Minibinder design against a Sulfolobaceae DUF4143 domain-containing protein

Target sequence: MEKLFIIRTFRKREKGGKTNYRSLKKVYFIDPFFFRVMKIYSVGKDVDDNEIPLIIEGIVGEHLAREYKEVGYLHFKSGKEVDFSVGNVKVEVKWREKERKRYNNVNYVLTIDEFKKSDEQLTLPVSIFLYLISSNKTFYELT

Starting binder: QRRRISKETLRMMIKEVLRQVRKGKDSPIVRLLMSYVLAEFAAYGKVSKEDRKKIIELFESGDYEAMLEYILELIQ

Co-folded model of the target and the binder:
Amino acid sequence: MEKLFIIRTFRKREKGGKTNYRSLKKVYFIDPFFFRVMKIYSVGKDVDDNEIPLIIEGIVGEHLAREYKEVGYLHFKSGKEVDFSVGNVKVEVKWREKERKRYNNVNYVLTIDEFKKSDEQLTLPVSIFLYLISSNKTFYELT
Amino acid sequence: QRRRISKETLRMMIKEVLRQVRKGKDSPIVRLLMSYVLAEFAAYGKVSKEDRKKIIELFESGDYEAMLEYILELIQ
Repeated sequence: MEKLFIIRTFRKREKGGKTNYRSLKKVYFIDPFFFRVMKIYSVGKDVDDNEIPLIIEGIVGEHLAREYKEVGYLHFKSGKEVDFSVGNVKVEVKWREKERKRYNNVNYVLTIDEFKKSDEQLTLPVSIFLYLISSNKTFYELT
Repeated sequence: QRRRISKETLRMMIKEVLRQVRKGKDSPIVRLLMSYVLAEFAAYGKVSKEDRKKIIELFESGDYEAMLEYILELIQ
């Protein structure tokens, strides 16, 4: 039963905000304490630095999905992607450089510890963002 | 569905992160764990406007030890 809450999947969102259930699923681990225990138990090593960005993305997606409906990723014909879209809000997790093309017109850029604000984009730490959305703060307070 | 872990489990998780922070560890894994416990704490219960402001201030200043200690007092 508890193991049913260790992964989460997201599908592509289309124009108009609908989820495309025929799209590829992005699969994430969402419990870093569980992932760490399993890693140590099965491999004898702690979490690698290259594994952390995927877990962070998963945690972001999980907490967005707890608070909002219709959370998914965006994939444009240009090949650009956005990690998560919720309504008309776009959220990018920038814990490391990604191989895929970036879509730069996003509302939130989530980092390790950088904070930067412009008129249309807020860059802030993942932890602060997660804290704010989990405490029922709206996106409006961040813009 | 808004909360996945018990209060007791969350306290244990925060104490583990605090233990690593007190040893001076500031690794990517510690940052990951800290992000998780902060989010779970916020989802667990109401936090006053003053408490939220204090937590954010401590995080922004990099005083993660004080921040985690403050949170532990709030969830007693």

The 76-residue binder meets a largely helical site on the target, mainly through its own helices 2 and 3. Helix 2 runs from target W95, I112 and D113, across a hydrophobic patch around P32, F33 and I52, to H63 and R66. Helix 3 lies against target P125, S127, I128 and Y131.

Nothing here is measured in the lab: all structures and outcomes are computed predictions. Each round makes one or more swaps in the baseline, the best design so far. Swaps always name binder residues.

Round 1. L33K+R52A changes a helix 2 leucine resting on target P32 and F33, and a helix 3 arginine lying against target Y131, near K137. The predicted verdict is detrimental. The variant has no reliable pose. Putting a charge on a hydrophobic patch may be costly, as may losing the arginine's packing, and this round cannot separate the two.

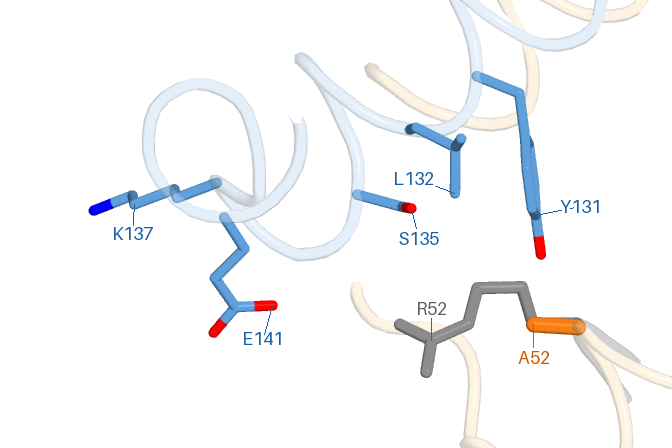
R52A near target Y131 and K137, with the old side chain gray, the new one orange and target residues blue. Here and below, any dashes link polar atoms that lie close in one sampled model; the text goes by what most predictions agree on, which may be fewer bonds.

Round 2. A39V enlarges a helix 2 alanine that sits against target H63 and L130. The variant is predicted to be a weaker binder than the baseline. Its placement is uncertain, but a plausible reading is that the helix passes too close to the target here to fit a branched side chain.

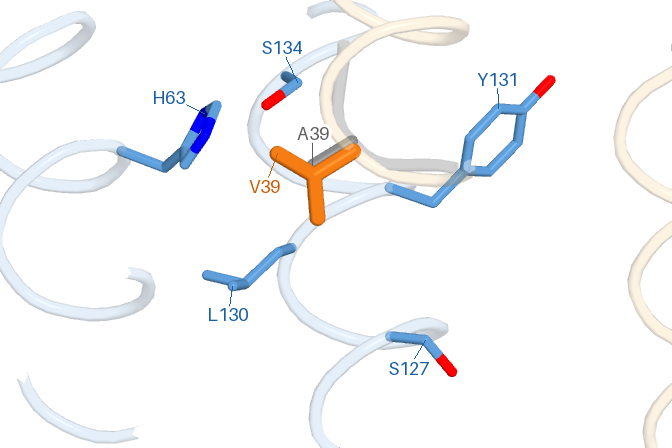
A39V with target H63, L130 and S134.

Round 3. L38A shortens a helix 2 leucine that only grazes target S127 and Y131. After this swap, the binder is expected to bind more weakly. No dependable pose emerges, and such light contacts do little to explain the loss. The leucine may help hold the binder's own helices together.

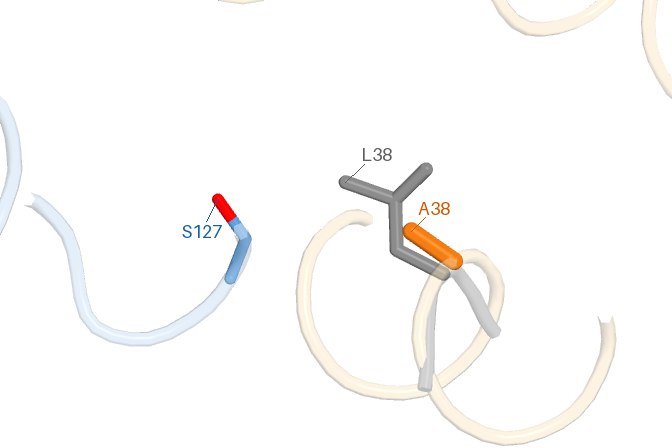
L38A beside target S127.

Round 4. P28N+R31T+E40G alters three positions along helix 2. P28 brushes target D49 and I52, R31 lies on target W95 and I112 and pairs with D113, and E40 hydrogen-bonds to target H63 and pairs with R66. Together the swaps probably impair binding, according to the prediction. The variant cannot be placed with confidence. Losing the partners for two salt bridges is a likely cost, though no single swap can be blamed.

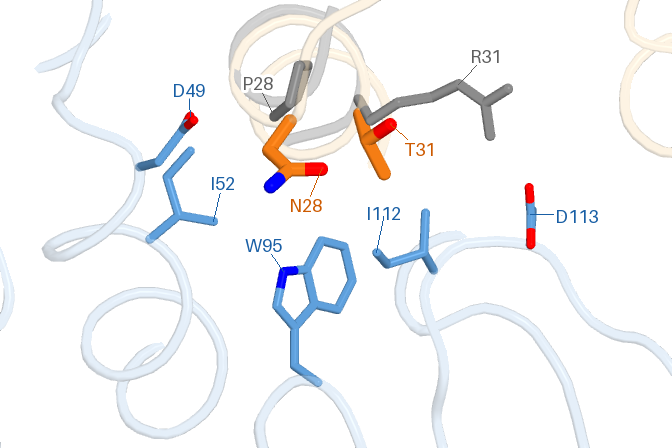
R31T and P28N with target D49, I52, W95, I112 and D113.

Round 5. L38G removes the side chain that skims target S127 and Y131. Placed in the baseline, it shifts predicted binding unfavorably. Again there is no trustworthy pose. Since helix-friendly alanine also loses here, the missing leucine bulk seems a better explanation than glycine's flexibility alone.

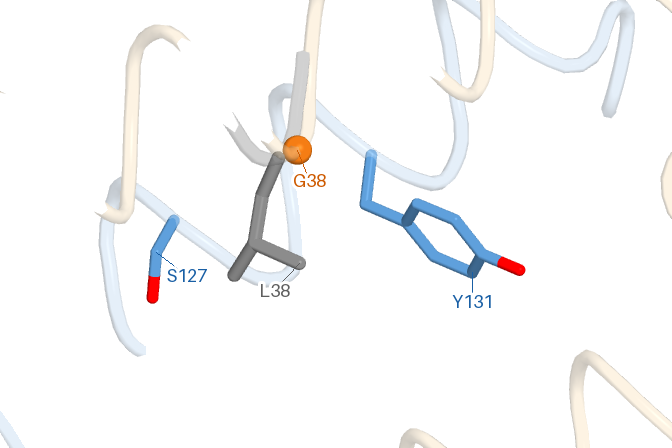
L38G, laid onto the baseline's pose, with target S127 and Y131.

Round 6. R2A+I29Y+R31K changes a loop arginine hydrogen-bonded to target N136, a helix 2 isoleucine against target R36 and V47, and the arginine at target W95, I112 and D113. The computed verdict is inconsequential, so the baseline stays. A2 now touches target R66, while Y29 and K31 keep their predecessors' partners, salt bridge included. Those preserved contacts may explain the tie, although offsetting effects are possible.

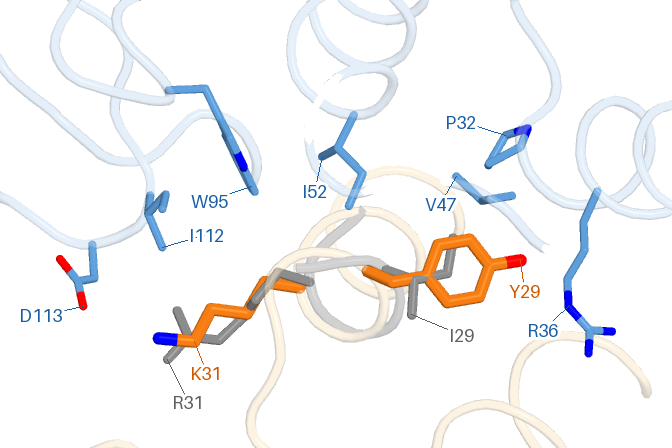
R31K and I29Y with target R36, V47, W95, I112 and D113.

Round 7. Y36R+F59I replaces two aromatics. Y36 in helix 2 nestles against target D31, P32, F33 and I59, and F59 in helix 3 covers target P125, S127 and I128. This variant is modelled as the weaker binder. Its pose is unresolved. Arginine brings charge into a mostly nonpolar spot and isoleucine offers less surface than phenylalanine, so either could be responsible.

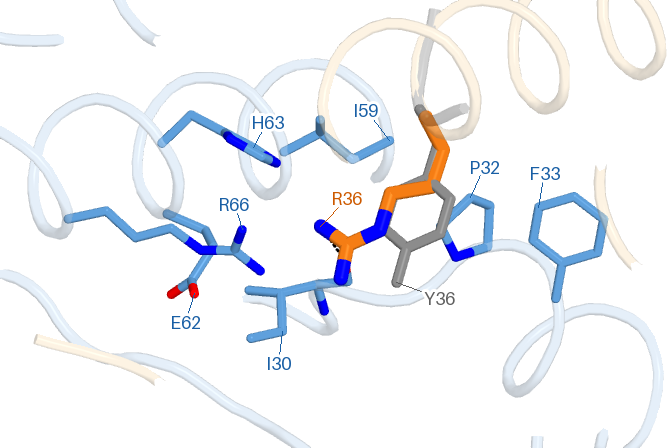
Y36R with target P32, F33, I59 and H63.

Round 8. S35K+A39F puts large side chains at two small helix 2 positions, the serine against target S127 and the alanine against target H63 and L130. The binder is then predicted to bind far more weakly. It finds no convincing pose. Crowding at 39 would agree with the valine result, but the lysine may also contribute.

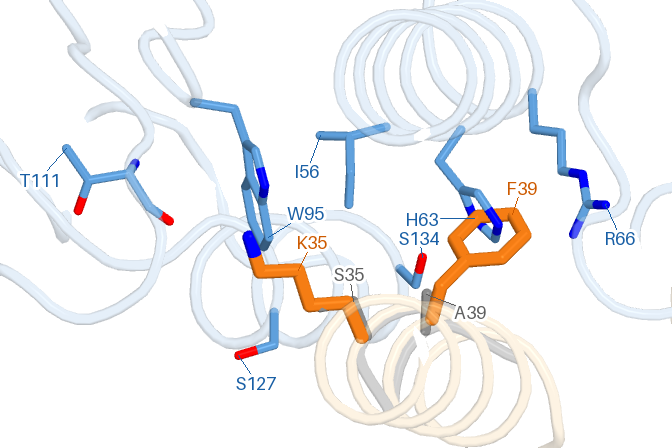
A39F and S35K, laid onto the baseline's pose, with target H63, R66, S127 and S134.

Round 9. A39E gives the position facing target H63 and L130 an acidic side chain. By prediction, it probably impairs binding severely. The binder's position is again uncertain, and nearby target R66 offers no evident rescue. Branched, aromatic and acidic replacements have all appeared in losing variants, which points to lack of room.

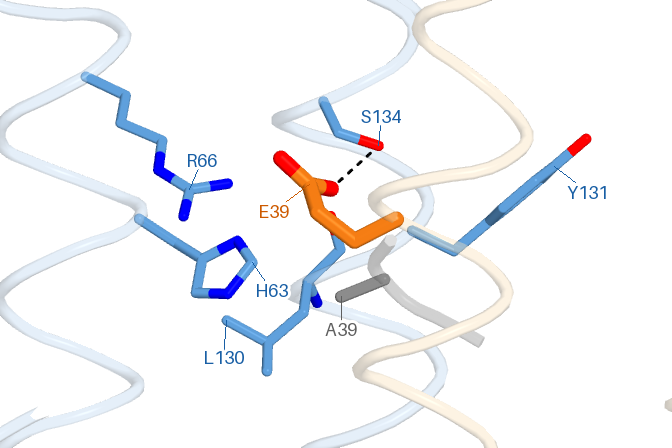
A39E with target H63, R66 and L130.

Round 10. P28R replaces the proline early in helix 2 that makes only glancing contact with target D49 and I52. It shifts predicted binding very favorably and becomes the baseline. R28 lies along target I52 and hydrogen-bonds to the backbone of target W95, and binder S35 gains a hydrogen bond to target S127. Arginine's length and polar tip likely let it use surface that proline cannot reach.

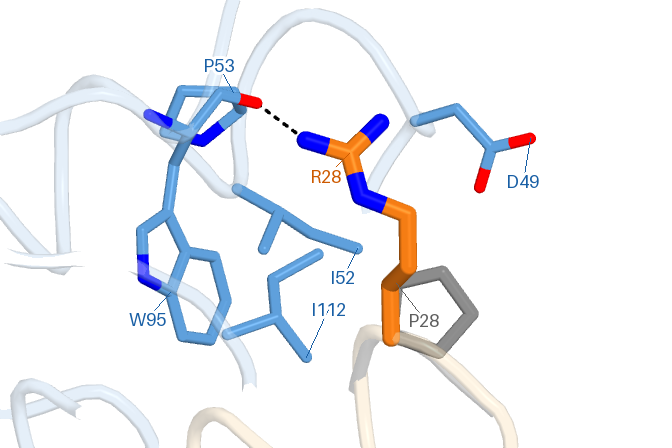
P28R with target D49, I52, W95 and I112.

Round 11. L33I+L38Y changes two helix 2 leucines, one now against target P32, F33 and R36, the other at the fringe of target S127 and Y131. The predicted verdict is strongly detrimental. No reliable pose shows why. Isoleucine branches close to the backbone and tyrosine is bulkier, so either may fit poorly. Leucine remains the preferred residue at 38 among those tried.

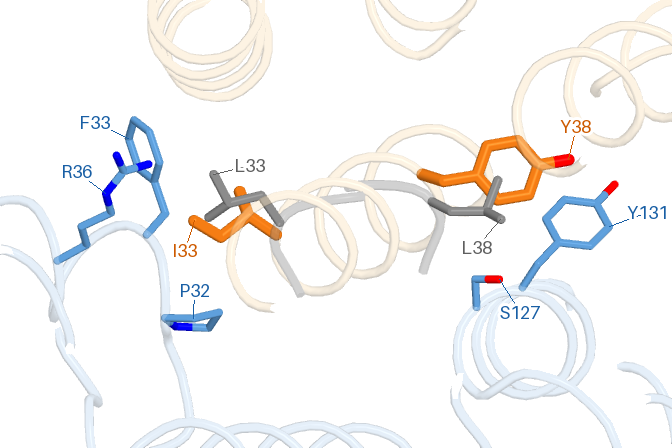
L33I and L38Y with target P32, F33, R36, S127 and Y131.

Round 12. L33F+A42G+A43R changes three helix 2 residues. L33 contacts target P32, F33 and R36, A42 rests on target Y131 and S134, and A43 grazes target R66 and S134. The variant is predicted to be the stronger binder, and all three swaps carry forward.

Binder F33 keeps the leucine's partners, while G42 makes only faint contact. R43 hydrogen-bonds to target H63 and forms a salt bridge with target E67, despite lying near the positive R66. The backbone of binder A39 gains a hydrogen bond to target S134, and binder R28 and R31 make new contacts with target I112. A broader ring, a closer helix and new polar bonds could each help, but none is tested alone.

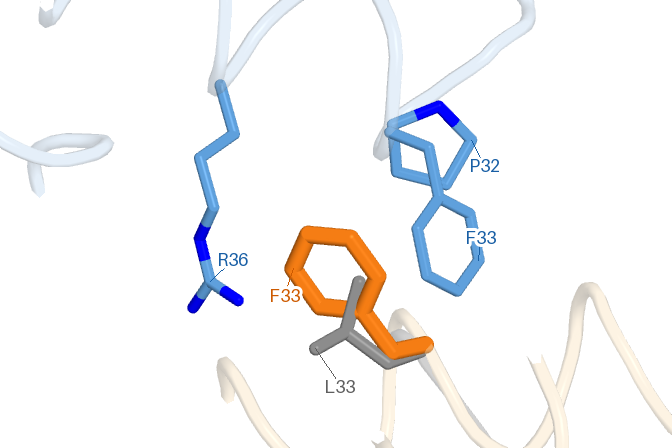
L33F with target P32, F33 and R36.

Round 13. R43Y replaces the new arginine, which bonds to target H63 and E67 and lies against R66 and S134. Following this swap, the binder is expected to bind much more weakly. It has no well-defined pose. Tyrosine cannot form the salt bridge, and its rigid ring may fit badly where a flexible chain or a small alanine is accommodated.

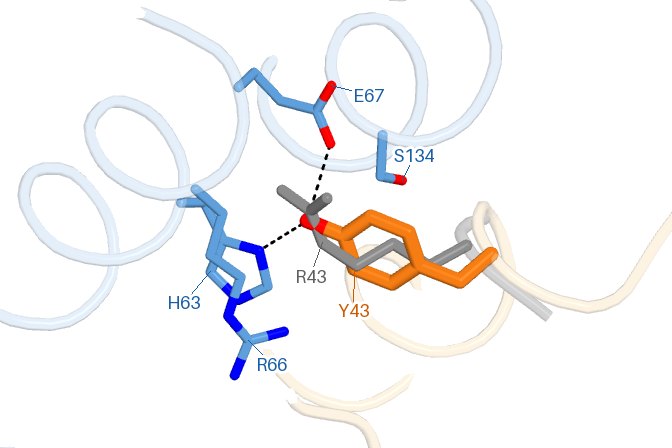
R43Y with target H63, R66, E67 and S134.

Round 14. R3W+F33Y+F41W changes a loop arginine touching target F5 and two helix 2 phenylalanines, one on target P32, F33 and R36 and the other on target Y131. The set probably does great harm to predicted binding. W3 moves to target K3, while Y33 and W41 keep the same partners. Binder R28 and R31 lose their hydrogen bonds to the target backbone, yet binder E16 and R31 gain salt bridges to target R36 and D113, respectively. These mixed changes do not account for so large a drop.

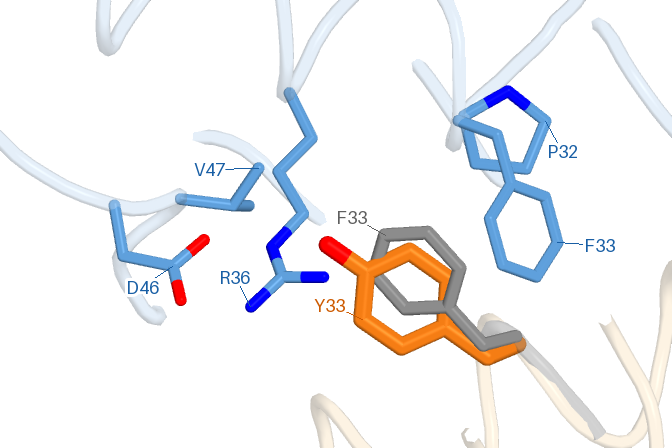
F33Y with target P32, F33, R36 and V47.

Round 15. R28F replaces the arginine that, in this baseline, hydrogen-bonds to the backbone of target D49 and W95 and contacts I52, P53 and I112. The swap shifts modelled binding unfavorably. F28 still touches target D49, I52 and I112 but cannot make those hydrogen bonds, and binder R31 slips from target I112 to W95. Position 28 appears to need a polar tip as well as reach.

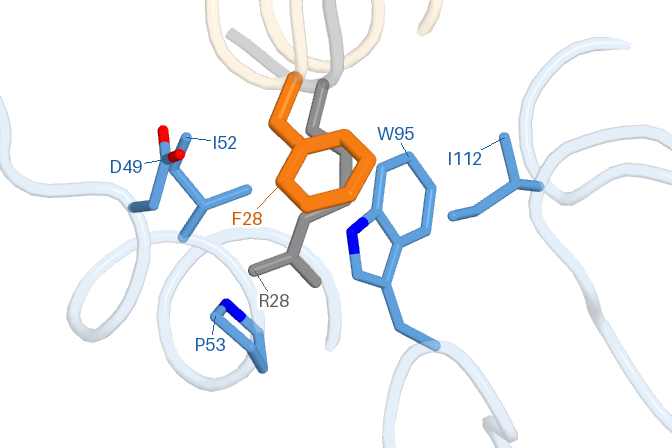
R28F with target D49, I52, W95 and I112.

Round 16. M13E changes a helix 1 methionine that rests on target F33. The computed verdict is beneficial, and this becomes the baseline. E13 keeps that contact and adds a salt bridge to target K3, while binder E16 also comes to touch target F33. At this edge of the hydrophobic patch, the new charge pair seems to outweigh any repulsion from target D31.

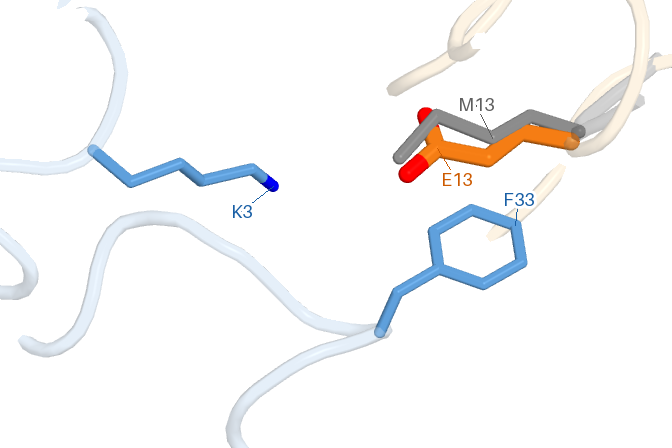
M13E with target K3 and F33.

Round 17. Y36I+G42F shrinks the tyrosine set against target D31, P32, F33 and I59, and enlarges the glycine that skirts target Y131, S134 and S135. The variant is predicted to be by far the weaker binder. Its placement is uncertain. A gap at 36 or a clash at 42 could explain this, and neither is isolated.

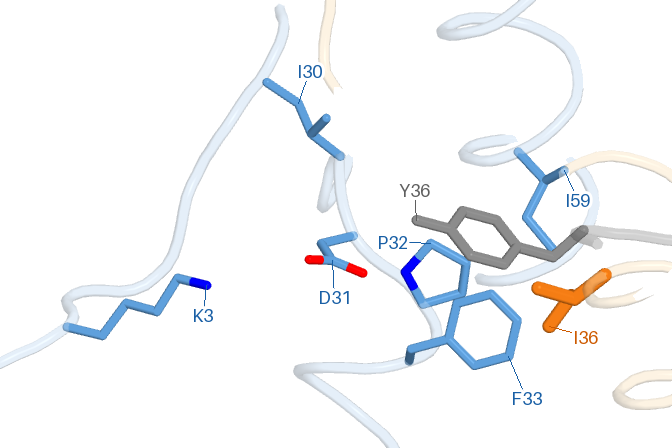
Y36I with target D31, P32, F33 and I59.

Round 18. I5L+I56K+F59Y changes a loop isoleucine touching target K3 and two helix 3 residues, I56 on target I128 and Y131, and F59 on target P125, S127 and I128. The binder is then expected to bind far more weakly. Neither L5 nor K56 holds a consistent target contact, and binder R43 loses its hydrogen bond to target H63. Y59 keeps its packing and adds a hydrogen bond to target S127. Lost hydrophobic cover at 56 is a plausible cause, though the swaps are not separated.

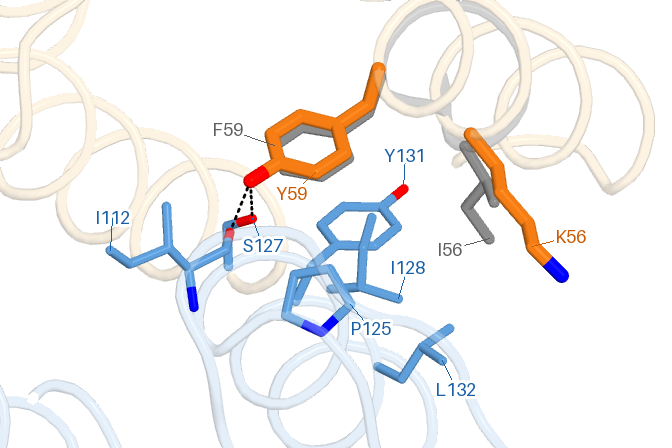
F59Y and I56K with target P125, S127, I128 and Y131.

Round 19. R31K+A39G trims two helix 2 residues. R31 now rests on target I112, and A39 contacts target H63 and L130 while its backbone hydrogen-bonds to S134. The pair probably improves binding, by prediction, and is kept.

K31 lies on target W95 and I112 and forms a salt bridge with D113, and G39 keeps the backbone bond. Binder R28 trades its bond to target W95 for a salt bridge with E97. Binder F59 reaches target F115, while binder S35 loses its bond to target S127. Glycine fits the idea that 39 is cramped, but R31K was also part of the round 6 tie, and neither swap can take sole credit.

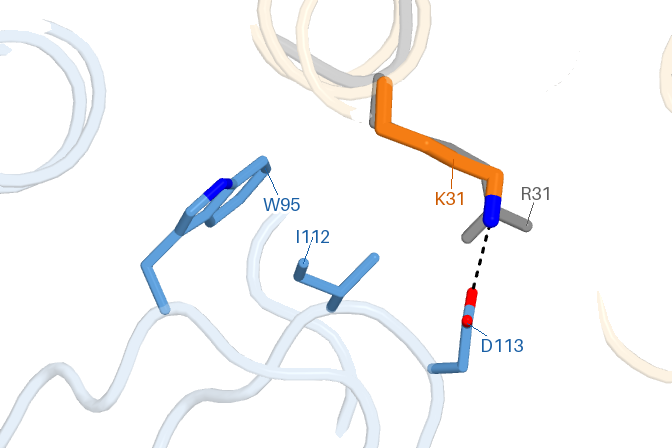
R31K with target W95, I112 and D113.

The best design overall is the round 19 variant, which carries M13E+P28R+R31K+L33F+A39G+A42G+A43R. It has a confidently modelled interface and is predicted to bind far better than the start.

Final binder: QRRRISKETLRMEIKEVLRQVRKGKDSRIVKLFMSYVLGEFGRYGKVSKEDRKKIIELFESGDYEAMLEYILELIQ

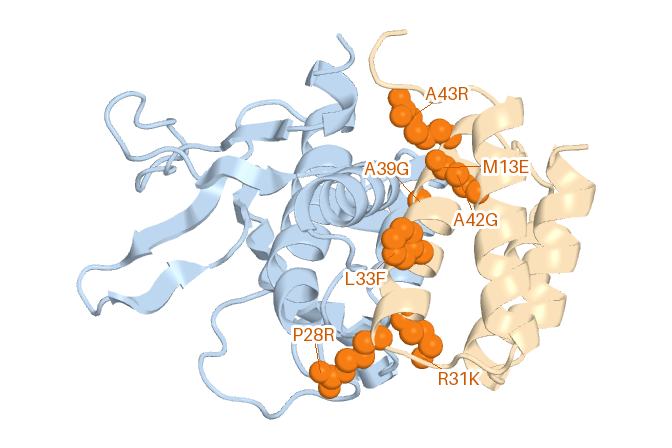
The final complex, with the target pale blue, the binder pale orange and side chains that differ from the start as orange spheres.

The predictions favor a hydrophobic center on helix 2, with binder L32, F33, Y36 and V37 covering the patch around target P32, F33 and I52. A second group, binder L38, F41, I55 and F59, covers the target surface from P125 to Y131. Leucine at 38 is worth keeping even though its contacts look modest. Variants that put a positive charge at 33, 36 or 56, or replace Y36, all fare worse, though always alongside other swaps.

Around that center, the predictions favor long charged side chains. The best support, from single swaps, is for arginine at 28 near target W95 and E97, glutamate at 13 near target K3 and F33, and arginine over tyrosine at 43. The final model also pairs binder K31 with target D113 and binder E40 with target R66. Where helix 2 passes target H63 and S134, small residues are favored: glycine or alanine at 39 and 42. The clearest things to avoid are added bulk at 39, a shortened side chain at 38, and the aromatic replacements tried for the arginines at 28 and 43.